Student: Which surface of the target, a thioredoxin family protein from Brevibacillus reuszeri, does this minibinder cover?

Target: MSNGTIIEMSASNFREIVSNRKMTLINFTEASGTSKELEQVLQGMAQELSDRYVIGNLDVHQSLENKKLVYDYGVMDVPTLLLFFDGVLIKKIKGRTLEDLRGELSGKNWWDLK

Starting binder: SIVEELYRILKALARIYEAVDSLYYLYVYYNPGGSKRVTELFEKIEDALSELLIEVLNAMMEEEEEEED

Backbone model:
Amino acid sequence: MSNGTIIEMSASNFREIVSNRKMTLINFTEASGTSKELEQVLQGMAQELSDRYVIGNLDVHQSLENKKLVYDYGVMDVPTLLLFFDGVLIKKIKGRTLEDLRGELSGKNWWDLK
Amino acid sequence: SIVEELYRILKALARIYEAVDSLYYLYVYYNPGGSKRVTELFEKIEDALSELLIEVLNAMMEEEEEEED
Repeated sequence: MSNGTIIEMSASNFREIVSNRKMTLINFTEASGTSKELEQVLQGMAQELSDRYVIGNLDVHQSLENKKLVYDYGVMDVPTLLLFFDGVLIKKIKGRTLEDLRGELSGKNWWDLK
Repeated sequence: SIVEELYRILKALARIYEAVDSLYYLYVYYNPGGSKRVTELFEKIEDALSELLIEVLNAMMEEEEEEED
């Protein structure tokens, strides 16, 4: 399966997915917890940046194991975006507003010097 | 190699970031409605650490491209 879509993540596949040499952006969320605008941005990233990013979605209430991940990474509010590279947490993005996400991503080019 | 040293720095910064985030989480957990000043300080520290992590990652990726050439 290509990385052109948002991957549904859980505690069971979390370590495997974040341990890649791409950026992995994970939306920790709940039912109706992700605005339509944020969802569209994440879907666009999954389609346009699939060679550099893996985009995941994780329902914090799906299992006790998912709740343990929430606890381990100190996710206090949803949605919260966690950015990983090769298993290393790079940034926690409080995803309450689209402007925060756009500011973090659109003005930065972590892999491309242009 | 420079890349290996940068990766060690990246991992060390990540440990610091995780420790600060753990403290922030504990503060919020035990102090619901806690001080806005304290939470703003934690946010600033985390933002700075994330910026350092990103800078090291960018430097590491740039060095990998140069070493392969």

Tutor: Its two helices lie across the target's strand from V88 to K92, reaching M76 on one side and F85 and W110 on the other. Residues numbered above 69 are the target's, as are R21 and M23; swaps are always in the binder. All structures and outcomes here are model predictions, and experiments might disagree.

Student: Does binding rise after D47V, S50A and I54T?

Tutor: No, predicted binding falls sharply, and no reliable pose emerges. The swaps remove D47's salt bridge to target K91, S50's hydrogen bond to the I90 backbone, and some of I54's nonpolar bulk against I90 and W110. The starting binder remains the working design.

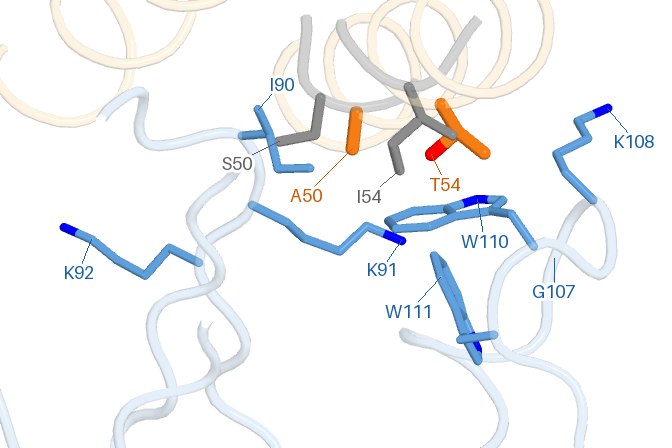
I54T and S50A near target I90, K91 and W110, with old side chains gray, new ones orange and target residues blue. The close-ups each come from a single predicted structure, whose polar contacts are dashed; only those that persist from model to model count as bonds in the text.

Student: How do D21M and I45A change affinity?

Tutor: They probably raise it greatly, giving a new working design. Binder position 21 trades a salt bridge with target K92 for contact with Y73, L89 and K92, while binder E46 takes over the bridge. That partly nonpolar patch may prefer an uncharged neighbour. Position 45 has no steady contact either way.

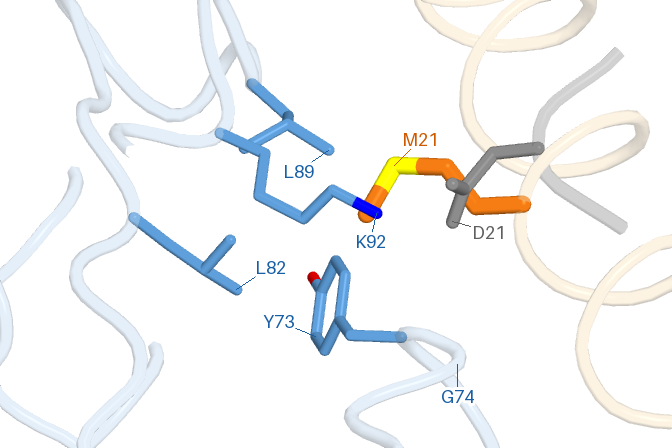
D21M beside target Y73, L89 and K92.

Student: How do Y17L, E18M and Y25A affect recognition?

Tutor: Predicted recognition suffers badly, leaving no dependable pose, so they are dropped. Binder Y17 otherwise covers target L89 to K91 and hydrogen-bonds to the K92 backbone, E18 touches Y73 and L89, and Y25 spans Y71 and G74 to M76. Losing both rings plausibly strips away too much contact.

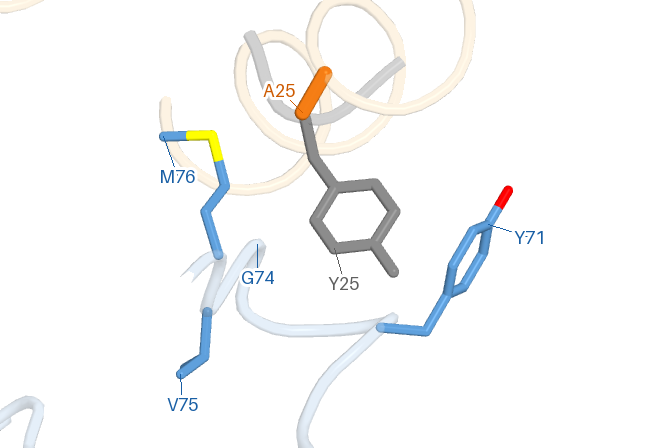
Y25A, laid onto the earlier pose, near target Y71, G74 and M76.

Student: What's the verdict on L10F, L57Y and N58G?

Tutor: Unfavourable, with much weaker modelled binding. Binder F10 adds target F85, but Y57 trades I90 and W110 for M23 and W111, and G58 loses K108. The rings may crowd the interface, and glycine tends to destabilise helices.

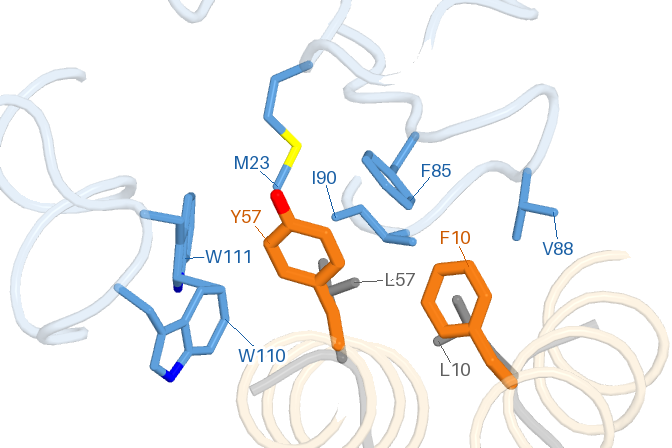
L57Y and L10F around target F85, I90 and W111.

Student: Does binding rise after A14S, E46D and N58D?

Tutor: Yes, it is predicted to rise, and this becomes the working design. Binder S14 adds a hydroxyl that bonds to the target's L89 backbone. D46 keeps the K92 salt bridge, and D58 gains hydrogen bonds to W111 and the K108 backbone. These new polar links may explain the gain.

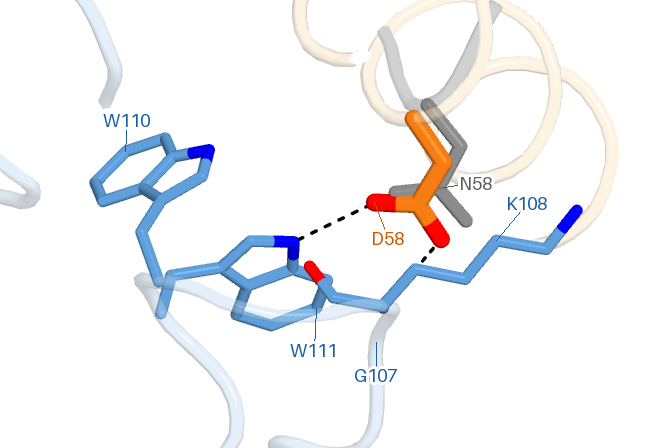
N58D beside target G107, K108 and W111.

Student: How do L10F, K11V and Y17W change affinity?

Tutor: They probably lower it greatly. Binder W17 still covers the strand but, lacking tyrosine's hydroxyl, loses the bond to the K92 backbone. F10 again reaches F85, V11 loses a marginal touch on V88, and binder Y7 releases D86. Either larger ring could be responsible.

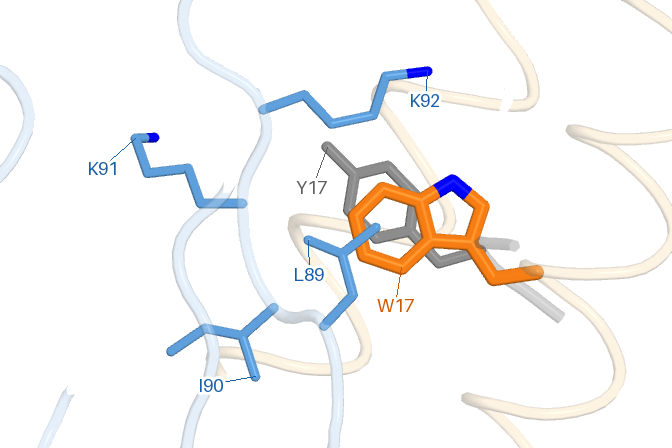
Y17W against target L89 to K92.

Student: What do E18I, M21S and S22Q do for recognition?

Tutor: Predicted recognition improves, and the working design takes all three. Binder I18 meets target Y73 and L89 as glutamate does, but its hydrocarbon probably suits them better. S21 hydrogen-bonds to K92, so methionine's bulk isn't essential there, and the longer Q22 bonds to the D72 backbone.

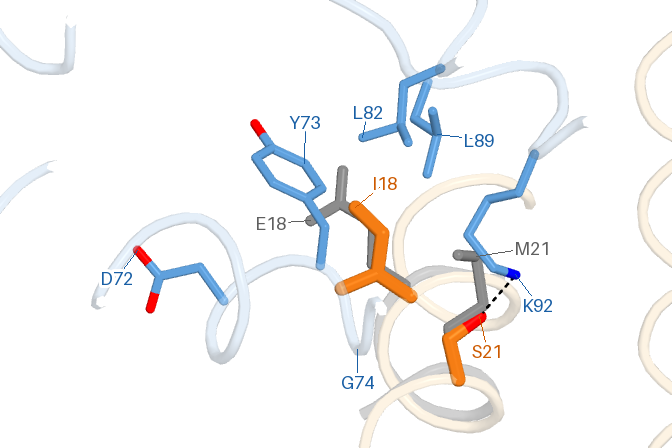
E18I and M21S near target Y73, L89 and K92.

Student: What's the verdict on Y24H, L26E and I54V?

Tutor: Neutral in the predictions, so they aren't kept. Binder H24 retains target M76, and E26 gains a hydrogen bond to Y71. The smaller V54 loses W111, and binder D46 loses its salt bridge, so gains and losses may cancel.

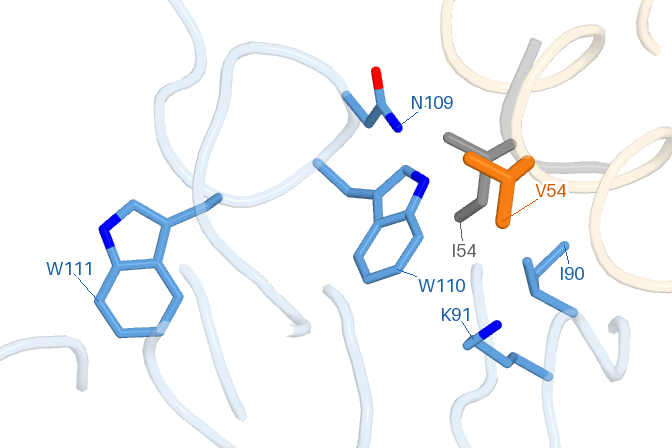
I54V near target I90, W110 and W111.

Student: Does binding rise after Y17R, M61F and E64N?

Tutor: No, computed binding falls steeply. Binder R17 replaces tyrosine's broad strand coverage with a hydrogen bond to the I90 backbone, bringing positive charge near target lysines. F61 gains contacts from N109 to L113, and N64 trades the R21 salt bridge for the D112 backbone, apparently without compensating.

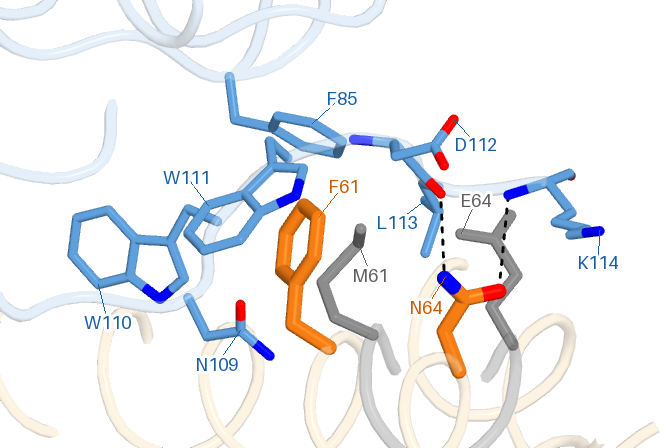
M61F and E64N near target F85, W110, D112 and L113.

Student: How do Y24L, S50H and E64Q change affinity?

Tutor: They probably lower it greatly. Binder L24 retains M76, H50 keeps the I90 backbone bond and adds K91, and the uncharged Q64 loses the bridge to target R21. Histidine may be too bulky against the strand, though the contacts don't clearly explain so large a drop.

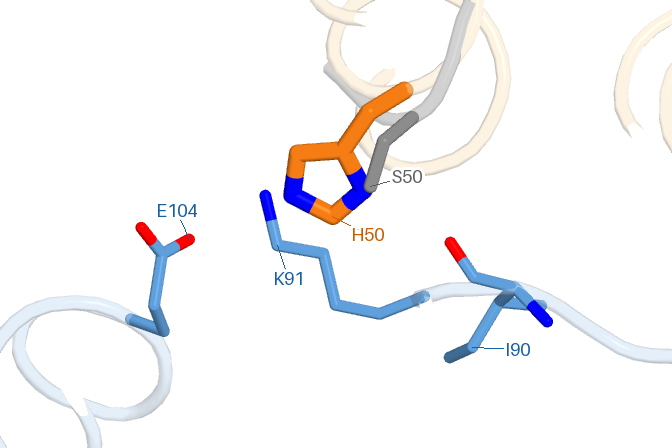
S50H beside target I90 and K91.

Student: How do D47E, L53Y and L57F affect recognition?

Tutor: It is predicted to suffer badly. Position 47 has no steady contact before or after. Binder Y53 retains I90, but F57 leaves F85 and I90 for W110, and binder Y7 loses D86 and V88. Rings here may push the helices out of place.

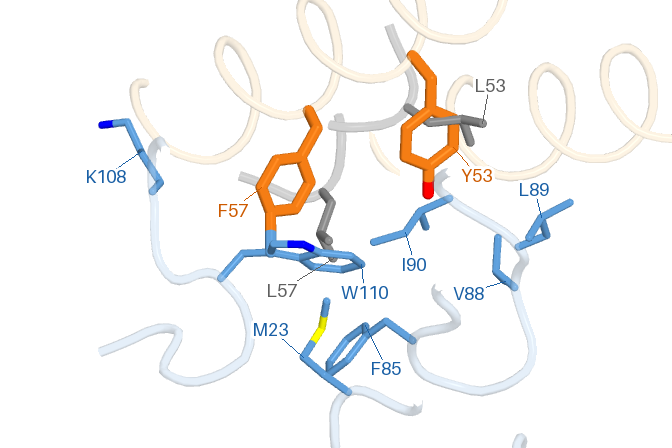
L57F and L53Y near target F85, I90 and W110.

Student: What's the verdict on S21T, Y25H and E43Q?

Tutor: Unfavourable, with weaker predicted binding. Binder T21 keeps the K92 bond and adds G74, but H25 loses Y71 and G74, retaining M76. Q43 loses the K94 salt bridge. Histidine may be too polar for this patch.

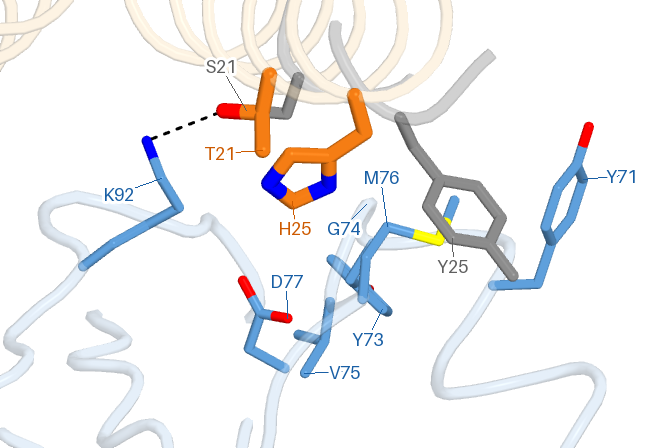
Y25H and S21T near target Y71, G74, M76 and K92.

Student: Does binding rise after Y7S, L53M and L57I?

Tutor: No, it stays about flat in the model, and the working design stands. Binder S7 gives up V88 and the D86 backbone bond, suggesting that Y7 is dispensable. M53 and I57 preserve the nonpolar contacts with I90 and F85, and I57 adds W110.

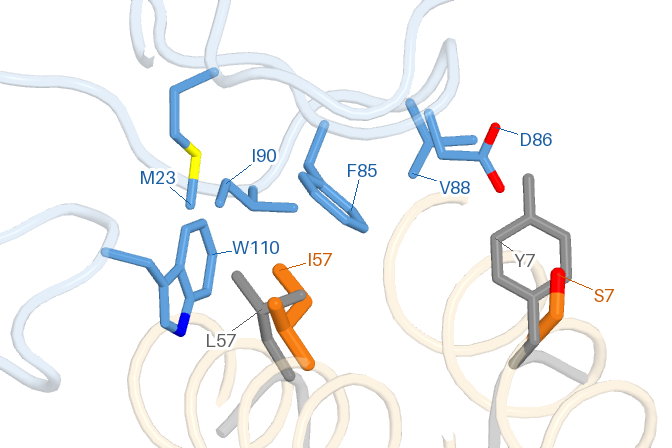
L57I and Y7S near target F85, D86 and I90.

Student: How do Y25I, V28M and L53F change affinity?

Tutor: They probably lower it greatly. Binder I25 loses Y71, while M28 retains M76. F53 still meets I90, but binder L10 and Y17 both lose it, which hints that the ring displaces its neighbours.

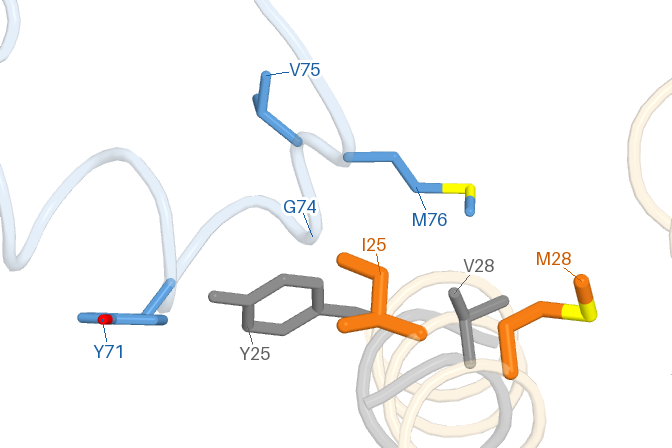
Y25I and V28M near target Y71, G74 and M76.

Student: What do D58N and M61L do for recognition?

Tutor: Predicted recognition looks essentially the same, so neither is kept. Binder N58 loses the W111 hydrogen bond, and L61 holds F85 while exchanging W110 for L113. The W111 bond therefore seems optional.

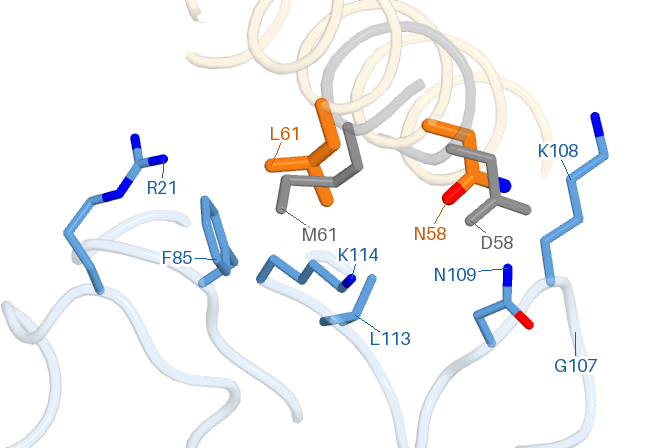
M61L and D58N near target F85, K108 and L113.

Student: What's the verdict on K11L, Y25M and E43D?

Tutor: Neutral: modelled binding hardly changes, and the working design stays. Binder M25 reaches Y71, G74 and M76 just as tyrosine does, suggesting that no ring is needed. Position 11 still only grazes V88, and the shorter D43 loses K94 at little apparent cost.

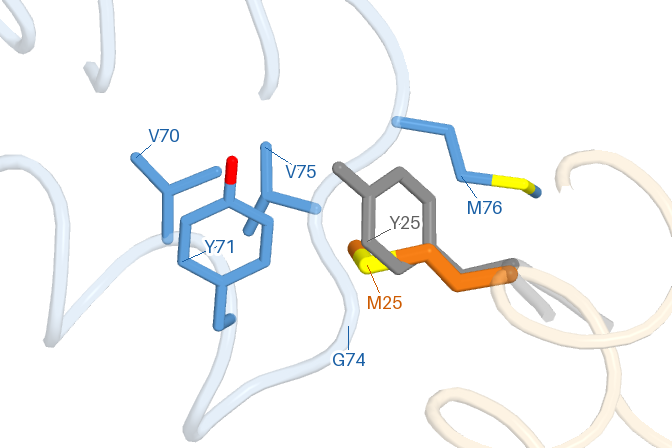
Y25M beside target Y71, G74 and M76.

Student: Does binding rise after Y25L, E62N and E64T?

Tutor: No, it is predicted to stay roughly level, so these aren't adopted. Binder L25 also preserves the Y71, G74 and M76 contacts. Position 62 shifts from brushing K108 to brushing N109, and T64 loses the bridge to target R21, which appears expendable.

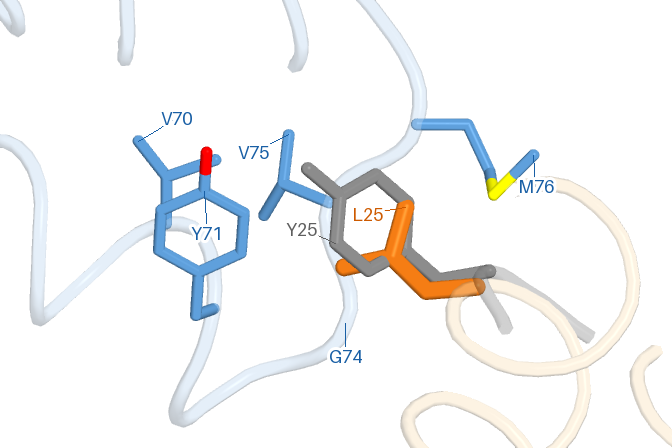
Y25L beside target Y71, G74 and M76.

Student: Which design comes out best overall?

Tutor: The working design, carrying A14S, E18I, D21S, S22Q, I45A, E46D and N58D. It is predicted to bind far better than the start, with a confidently modelled interface.

Final binder: SIVEELYRILKALSRIYIAVSQLYYLYVYYNPGGSKRVTELFEKADDALSELLIEVLDAMMEEEEEEED

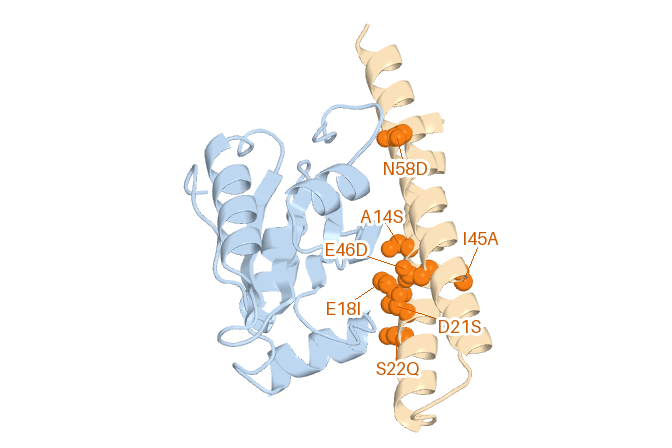
The whole final complex, target pale blue and binder pale orange, with side chains that differ from the start as orange spheres.

Student: So what does this target want from a binder?

Tutor: The swaps come in groups, so individual roles are inferred. The predictions favor covering the target's V88 to K92 strand with binder Y17, and bonding to its backbone through Y17 and serines at 14 and 50. Near target K92, they favor an uncharged residue at 21 and an acid at 46. Isoleucine at 18 suits Y73 and L89, and glutamine at 22 reaches D72.

Around target F85 and I90, they favor nonaromatic hydrophobic side chains at binder 10, 53, 57 and 61. Position 25 accepts tyrosine, methionine or leucine, all reaching from Y71 to M76. Binder Y7 and the salt bridges from 43 and 64 seem less important.

Avoid replacing Y17, changing S50, putting rings at 10, 53, 57 or 61, and using alanine, histidine or isoleucine at 25: every design that does so has weaker predicted binding.